A lysine stood on a helix at one edge of the binding site, its positive charge facing the binder. The target was a nucleotidyltransferase domain-containing protein, and the binder was a nanobody, numbered here sequentially along its chain. All structures were predictions, and every verdict on binding was computed from them rather than measured.

Target sequence: MMKEFEKYAGFKVLNFFLLNPKTKIHIKALAKRLKVSPSTAKFYCDLFLREELFNVEKKGNLKIFSLNNNSVYTRELKKVLALIRFKECGMDRIIKSGTLAVYGSYASGEFDERSDVDILVIGKKSDLEEESFLRFRKKLKKDIQITIIPYYRWERMKKRKDPFVMEVLENHILIKGEKL

Starting nanobody: QVQLVESGGGLVQTGGSLRLSCAASGRNVSKYSYGWFRQAPGKEREFVSSIDWDSRLIFYANSVKGRFTISRDNAKNTVYLQMNSLKAEDTAVYYCAAVPGLIFAGKNEELYDYWGQGTQVTVSS

In silico complex, binder last:
């Protein structure tokens, strides 16, 4: 979480939807949730609607805002904010050596509030810093799914075009270590 | 050659408990990592839980967290799945899977080398 940017109401509004991408909410509820005035919430929701980052639908007399999940810009912003959150929670410190990558919906920007964080370690189990991993998991408060593969097995699977490897190679974010 | 035999399935009422066992035989099976998967009728097979060779890495699918517990007894070469507070949506064939201990496959079913035949769990109201 970027602490310096949390003071700015525009960031509060955008960050909320990017990290809660299934949310549909009207202005008054949003303002209460974010502790900003209704006029401030409206201003930024209208701004982000104009920028095509949000969608709006009408239910009776209420405008209901949601993230435009079809925008390449929202998907990339989601990835950036997730990586910043992971770093703030200590992801960089969870391995001693080897390769650390994120794959799955967090790497593609398609994640939602219930998505697992999919983590690949290429190396040995002993390369995992257990205390740092437990601290990261506790701070992040998301379900984490880890996979650990020795480098020789990873390379052999790459040569054979193993479906798991091909999926990861197509879309991943390298956090630490050598290119996959 | 490694063989996995599941047991302990059966019929149980909502809210009940069952313990599944996966007996492993073969060379070095105590150094393998294990997973439990399940497949309900008309659905794709899904991850339930995983455990590494020394029981220090343990993961659960979100749908079973807090209700299911994976464990292992290396003296008996057996992996267990204790299933509590069972719900109708837990009805499925449960499969044990294994991979050499240098790989921790977690939820990634395609990484497991060996699979059992499965055991049926049915949860009735």
């Amino acid at each position: 979480m970027m602490k310096e940017f949390e003071k700015y109401a525009g960031f509060k509004v955008l960050n909320f939807f990017l990290l809660n991408p299934k949310t549909k909410i009207h202005i008054k509820a949003l303002a209460k949730r974010l502790k900003v005035s209704p006029s401030t919430a409206k201003f930024y929701c209208d701004l982000f609607l104009r920028e095509e980052l949000f969608n709006v639908e009408k239910k009776g007399n209420l405008k209901i805002f949601s993230l435009n999940n079809n925008s390449v810009y929202t998907r990339e912003l989601k990835k950036v904010l997730a990586l910043i959150r992971f770093k703030e929670c200590g992801m960089d410190r969870i391995i001693k050596s080897g390769t650390l990558a994120v794959y799955g919906s967090y790497a593609s920007g398609e994640f939602d509030e219930r998505s697992d964080v999919d983590i690949l370690v290429i190396g040995k189990k002993s390369d995992l810093e257990e205390e740092s991993f437990l601290r990261f998991r506790k701070k992040l408060k998301k379900d984490i799914q880890i996979t650990i593969i020795p480098y020789y097995r990873w390379e052999r699977m790459k040569k054979r075009k193993d479906p798991f490897v091909m999926e990861v190679l197509e879309n991943h974010i390298l956090i630490k270590g050598e290119k996959l | 050659q490694v063989q996995l035999v599941e047991s302990g399935g059966g019929l149980v009422q909502t809210g009940g408990s069952l313990r599944l066992s996966c007996a492993a035989s073969g060379r070095n099976v105590s150094k393998y990592s294990y997973g439990w998967f399940r497949q309900a009728p008309g659905k794709e097979r899904e991850f339930v839980s995983s455990i590494d060779w020394d029981s220090r890495l343990i993961f659960y699918a979100n749908s079973v967290k807090g209700r299911f517990t994976i464990s292992r007894d290396n003296a008996k070469n057996t992996v267990y799945l204790q299933m509590n507070s069972l719900k109708a949506e837990d009805t499925a064939v449960y499969y044990c899977a294994a991979v050499p201990g240098l790989i921790f496959a977690g939820k990634n079913e395609e990484l497991y080398d060996y699979w059992g035949q499965g055991t049926q769990v049915t949860v009735s109201s």

In the starting model, that lysine, target K125, formed salt bridges with D52 and D54 of the nanobody's CDR2 loop. Binder F59 rested on target F133, I144 and I146. CDR3 ran along the target strand containing I148 and reached across to M157 and F164. This sequence served as the first lead.

L57→D + I103→F + K107→L ranked far lower than the start, and the design was dropped. In CDR2, L57 had lain against target K125 and L128. In CDR3, I103 had covered target P150 and R153, while K107 had paired with target D118 and leaned on Q145. The mutant could not be placed reliably on the target. Putting a charge into a greasy contact and removing a salt bridge were both plausible costs, but no single mutation could be blamed.

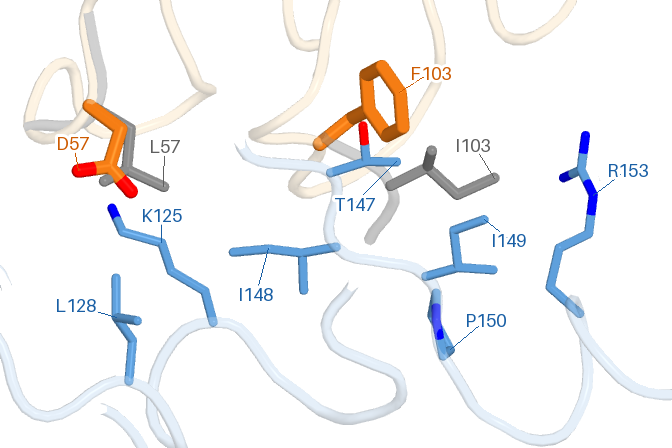
I103→F and L57→D laid onto the earlier design's pose near target K125, L128, P150 and R153, with old side chains gray, new ones orange and target residues blue. Throughout, dashed lines are the polar contacts of just the one model drawn; the text counts only contacts that most of the models share.

D54→E ranked lower and was not kept. The CDR2 aspartate had formed a salt bridge with target K125, whereas the glutamate made no consistent contact with the target. The charge was unchanged, so the extra methylene probably carried the carboxylate out of position.

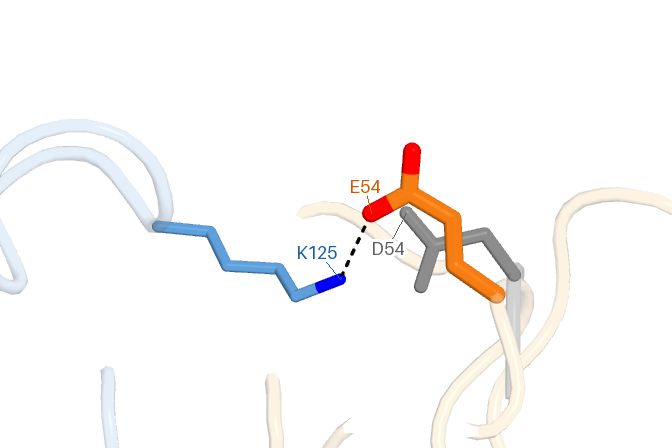
D54→E beside target K125.

I103→Y left the ranking about where it was, so isoleucine stayed. The tyrosine in CDR3 still lay on target P150 but gave up R153, and binder L111 lost touch with target F164. Binder D52 gained packing against K125, although both it and D54 came near the like-charged target E130. The larger ring appeared to bring no net benefit.

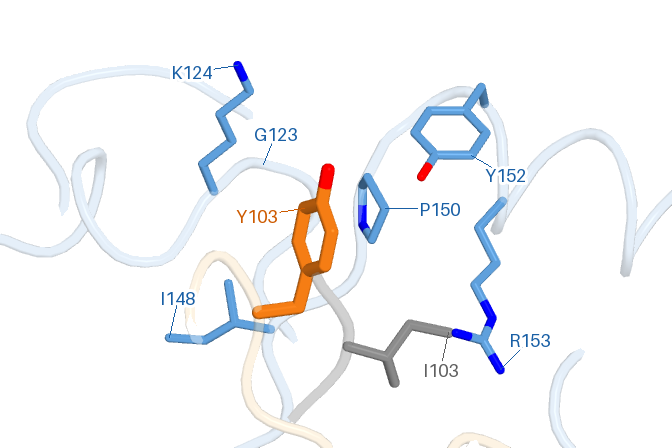
I103→Y among target I148, P150, Y152 and R153.

With D52→E, the design fell far below the current lead and was discarded. D52 had been the other CDR2 salt-bridge partner of target K125, and with glutamate there the prediction gave no trustworthy binding arrangement. As at position 54, keeping the charge was not enough. The short reach of aspartate seemed to matter, and more so here.

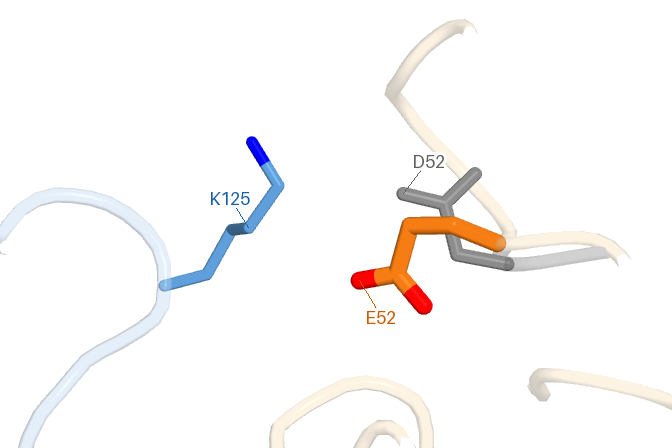
D52→E next to target K125.

L102→Y ranked higher and became the current lead. The CDR3 leucine had only grazed target I148, P150 and Y152. Tyrosine settled against P150 and hydrogen-bonded to Y152, using both its ring and its capacity for polar contact. These gains probably outweighed the packing lost between binder L57 and target K125 and between binder L111 and target F164.

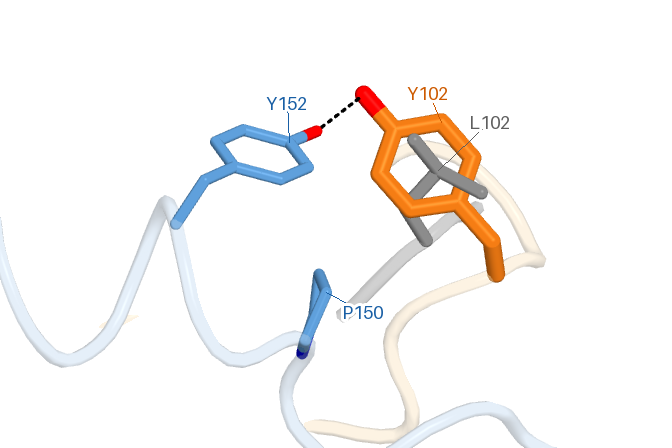
L102→Y with target P150 and Y152.

G106→A placed lower than the new lead and was set aside. The CDR3 glycine had just brushed target I146, and alanine made only faint contact with Q145, I146 and T147. Binder L111 regained target F164, but binder F104 no longer packed on I146, and the backbone hydrogen bonds from binder I58 and Y60 to target R137 and Q145 disappeared. Even a methyl group may have been enough to shift the loop where it crossed the strand.

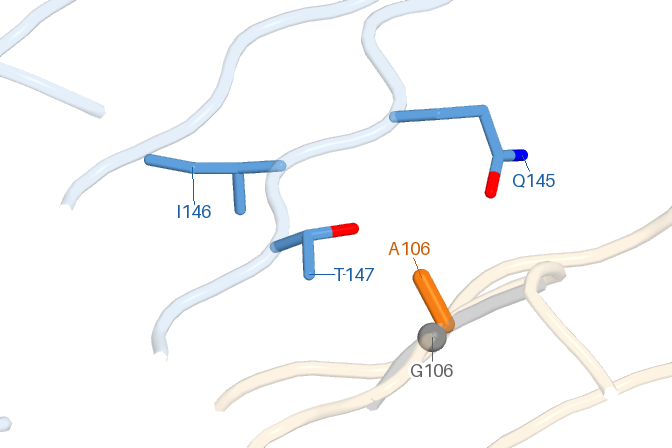
G106→A alongside target Q145, I146 and T147.

The combination I103→F + E110→D + D113→Q, all in CDR3, also ranked lower, leaving the lead unchanged. Phenylalanine kept target P150 and R153 and added I149. The shorter D110 lost the hold that glutamate had on target F164, and Q113 only skimmed R153 where aspartate had made a salt bridge. Binder L111's backbone hydrogen bond to R153 went too. Some packing was gained elsewhere, but the weakened pairing with the arginine may have counted for more; the three effects could not be separated.

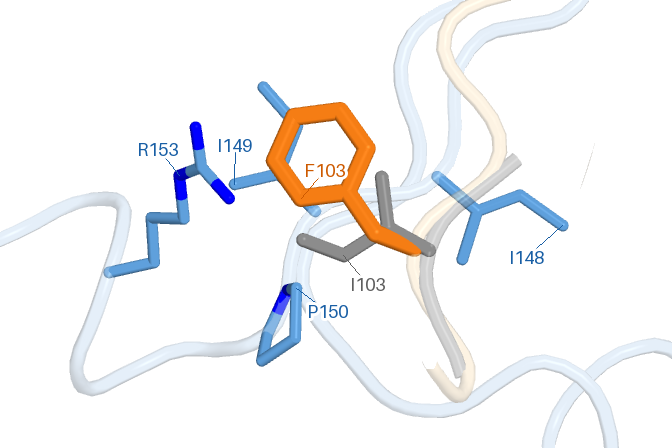
I103→F against target I148, I149, P150 and R153.

E110→Q made no appreciable difference to the ranking and was not adopted at this point. Glutamine lay against target F164 just as glutamate had. The two are nearly the same size, which suggested that this CDR3 contact needed reach rather than negative charge.

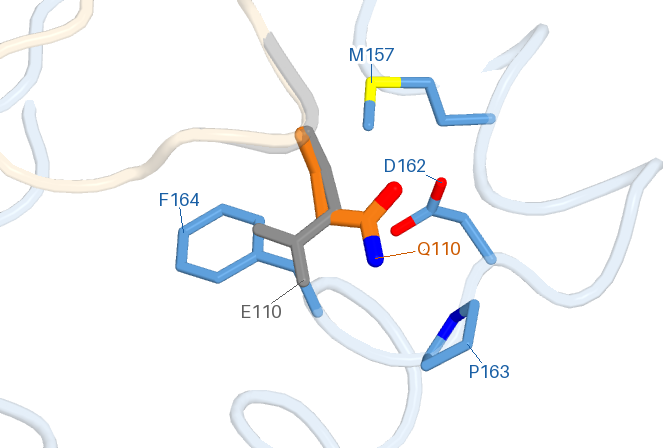
E110→Q near target M157, D162, P163 and F164.

L57→Y + L111→W + D113→Q ranked far lower and was abandoned. In the lead, binder L57 had touched target L128, binder L111 had rested on target M157 with a backbone hydrogen bond to R153, and binder D113 had paired with that arginine. No dependable pose emerged for the mutant. Two bulky rings in place of leucines could have crowded the interface, and the salt-bridging charge was gone as well, but the cause remained unresolved.

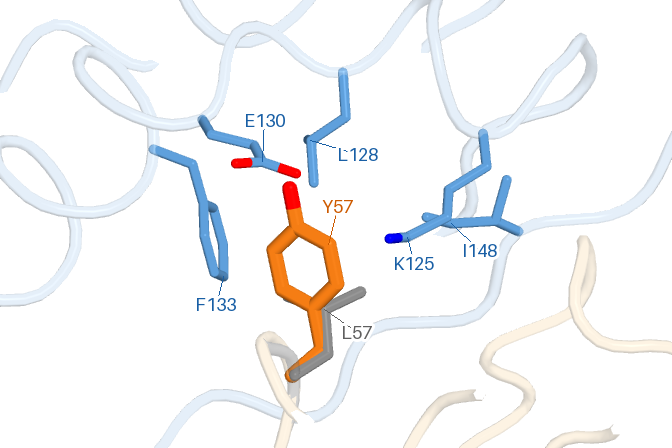
L57→Y laid onto the earlier design's pose, near target K125, L128, E130, F133 and I148.

Three CDR2 mutations, D52→S + R56→H + L57→F, put the design far below the current lead, which was retained. Serine lost aspartate's salt bridge and packing with target K125. Histidine hydrogen-bonded to and lay against target E130, replacing arginine's salt bridge. Phenylalanine spread from target L128 onto F133, I146 and I148, while binder F59 lost F133 and R137, perhaps displaced by the new ring. Fresh packing, including binder W53 and Y102 on K125, evidently did not compensate. The result was consistent with a need for aspartate at 52, without isolating it.

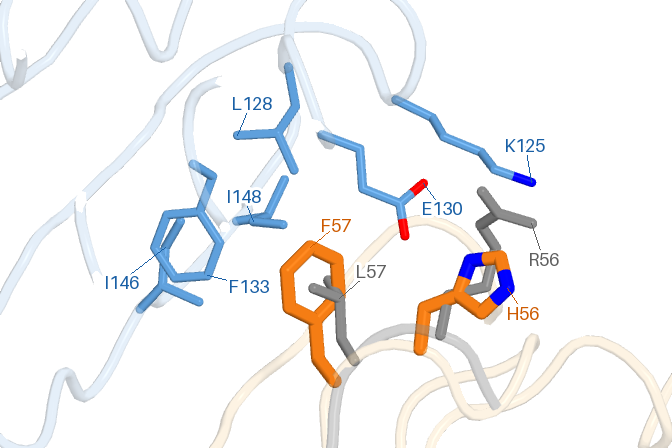
L57→F and R56→H with target K125, L128, E130, F133, I146 and I148.

N108→R ranked level with the current lead, and asparagine was kept. In CDR3, N108 had hydrogen-bonded to the target's Y103 and T147 and touched F164. Arginine gave up those hydrogen bonds, packed against T147 and F164, and reached target E167 for a salt bridge. Binder R56 also paired with target E131, while D52 drew near the like-charged E130. One set of polar contacts seemed to have been traded for another of similar worth.

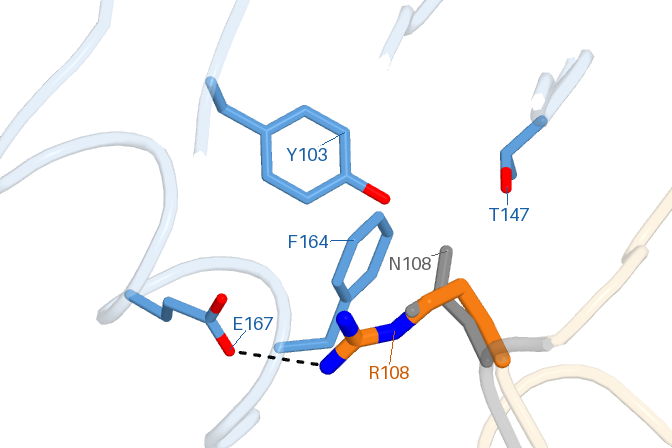
N108→R among target Y103, T147, F164 and E167.

I103→V moved higher and took over as the current lead. Valine covered target P150 and R153 just as isoleucine had, with one carbon fewer. Binder L111 recovered its packing on target F164, while binder I58 lost its backbone hydrogen bond to R137. The smaller branched side chain may have let CDR3 seat more comfortably, though the contacts offered no clear explanation.

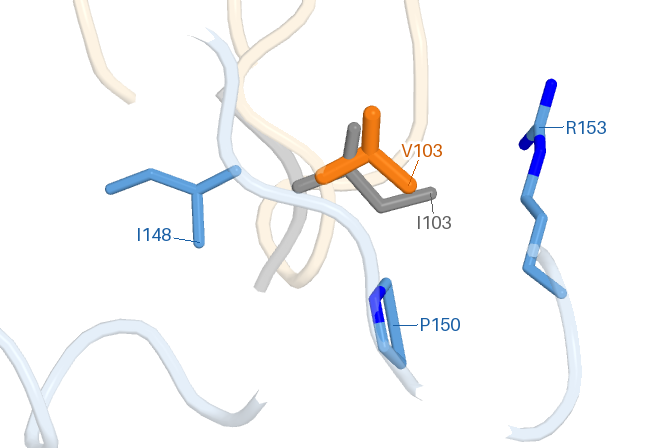
I103→V beside target I148, P150 and R153.

S33→N + Y102→A + E110→Q ranked higher again, and all three mutations were carried forward. Position 33, in CDR1, had no regular contact with the target before or after. Alanine only grazed target I148, P150 and Y152, where tyrosine had packed on the latter two, and Q110 kept just a light touch on target F164. The one gain was the return of binder I58's backbone hydrogen bond to target R137. The contacts did not account well for the improvement. E110→Q had been neutral alone on an earlier lead, but none of the three could be credited here, beyond showing that tyrosine at 102 was dispensable in this combination.

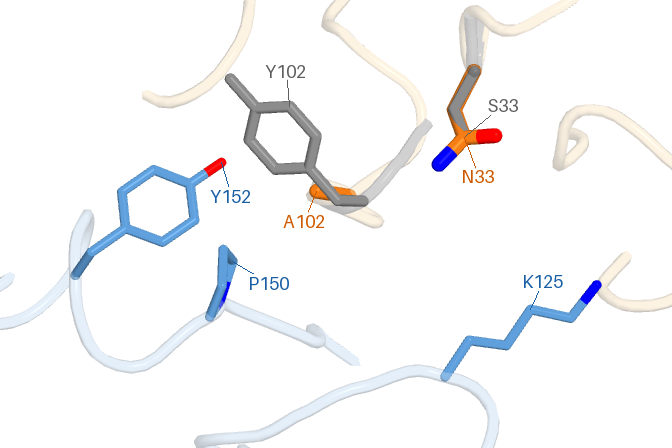
Y102→A and S33→N, shown with target K125, P150 and Y152.

F59→P + L111→I + D113→T came out lower and was rejected. The CDR2 phenylalanine had covered target F133, R137, I144 and I146, whereas proline merely brushed Q145. In CDR3, I111 kept target M157, F164 and the backbone bond to R153 but lost I149, and T113 scarcely reached R153 in place of the salt bridge. Neighboring contacts from binder L57, I58 and N62 were lost too. Removing the aromatic cover and the charge pair both looked costly, though their shares were unknown.

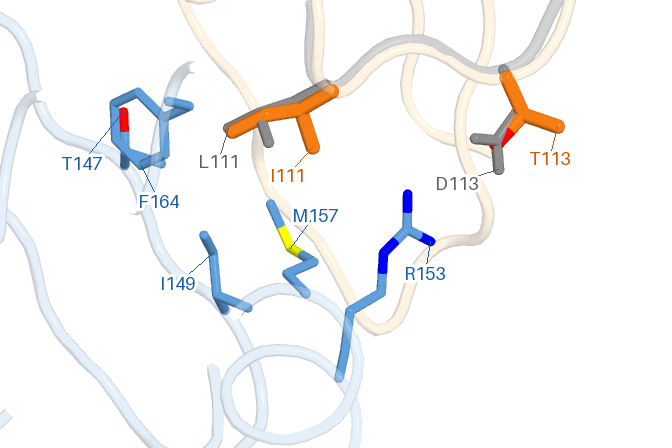
L111→I and D113→T facing target T147, I149, R153, M157 and F164.

F104→W ranked lower, so phenylalanine remained. Tryptophan preserved this CDR3 position's packing on target I146 and I148 and its backbone-to-backbone hydrogen bond with I148, and it added a hydrogen bond to the backbone of I146. However, binder F59 came away from target F133 and R137, and binder I58 lost its bond to R137. The larger ring probably gained locally at the expense of CDR2's fit.

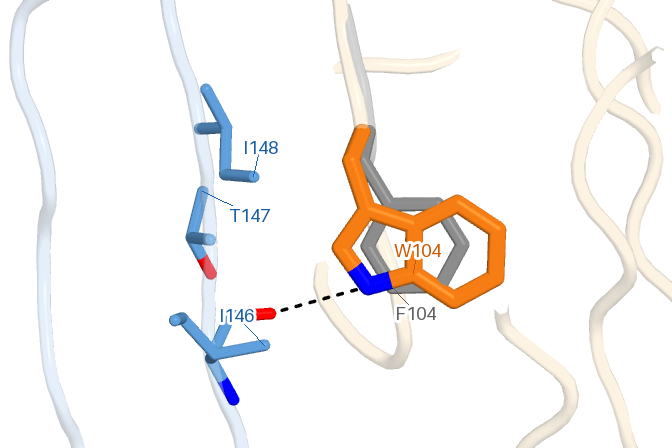
F104→W over target I146, T147 and I148.

The best design overall carried S33→N + L102→A + I103→V + E110→Q relative to the start. It ranked far higher than the starting nanobody, and its interface was predicted with confidence.

Final nanobody: QVQLVESGGGLVQTGGSLRLSCAASGRNVSKYNYGWFRQAPGKEREFVSSIDWDSRLIFYANSVKGRFTISRDNAKNTVYLQMNSLKAEDTAVYYCAAVPGAVFAGKNEQLYDYWGQGTQVTVSS

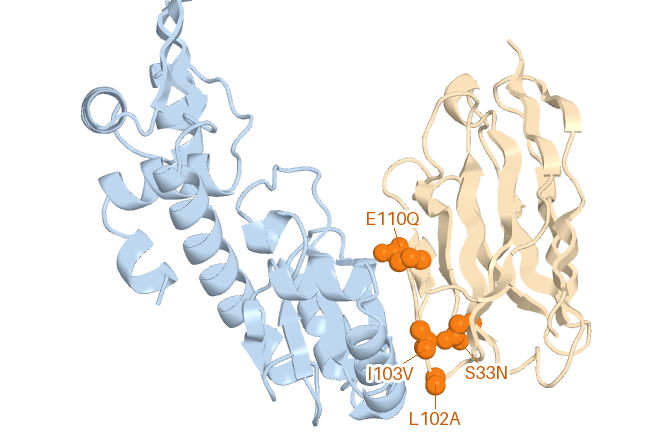
The whole final complex, with the target pale blue, the binder pale orange and the side chains that differ from the start as orange spheres.

Taken together, the predictions favored a binder that lay closely along the target strand from Q145 to I149, with complementary charges around it. Target K125 was best met by aspartates at binder positions 52 and 54. The best design also paired binder R56 with target E130, K65 with D143, K107 with D118 and D113 with R153, although these pairs were not tested singly. Its nonpolar contact came from binder F59 on target F133, I144 and I146, F104 on I146 and I148, and L111 on I149, M157 and F164, supported by backbone hydrogen bonds from binder Y60, F104 and A105.

The models preferred glycine at binder position 106 and a compact valine at 103 over target P150 and R153. They allowed more freedom at 102, where tyrosine helped and alanine served in combination, at 108, which took asparagine or arginine, and at 110, which took glutamate or glutamine. They argued against lengthening either aspartate facing K125 and against adding bulk at 104 or 106. Every design that replaced L57 or D113 also ranked lower, though always with other mutations present. Extra contacts at one residue were a poor guide to predicted binding when they came with losses at its neighbors.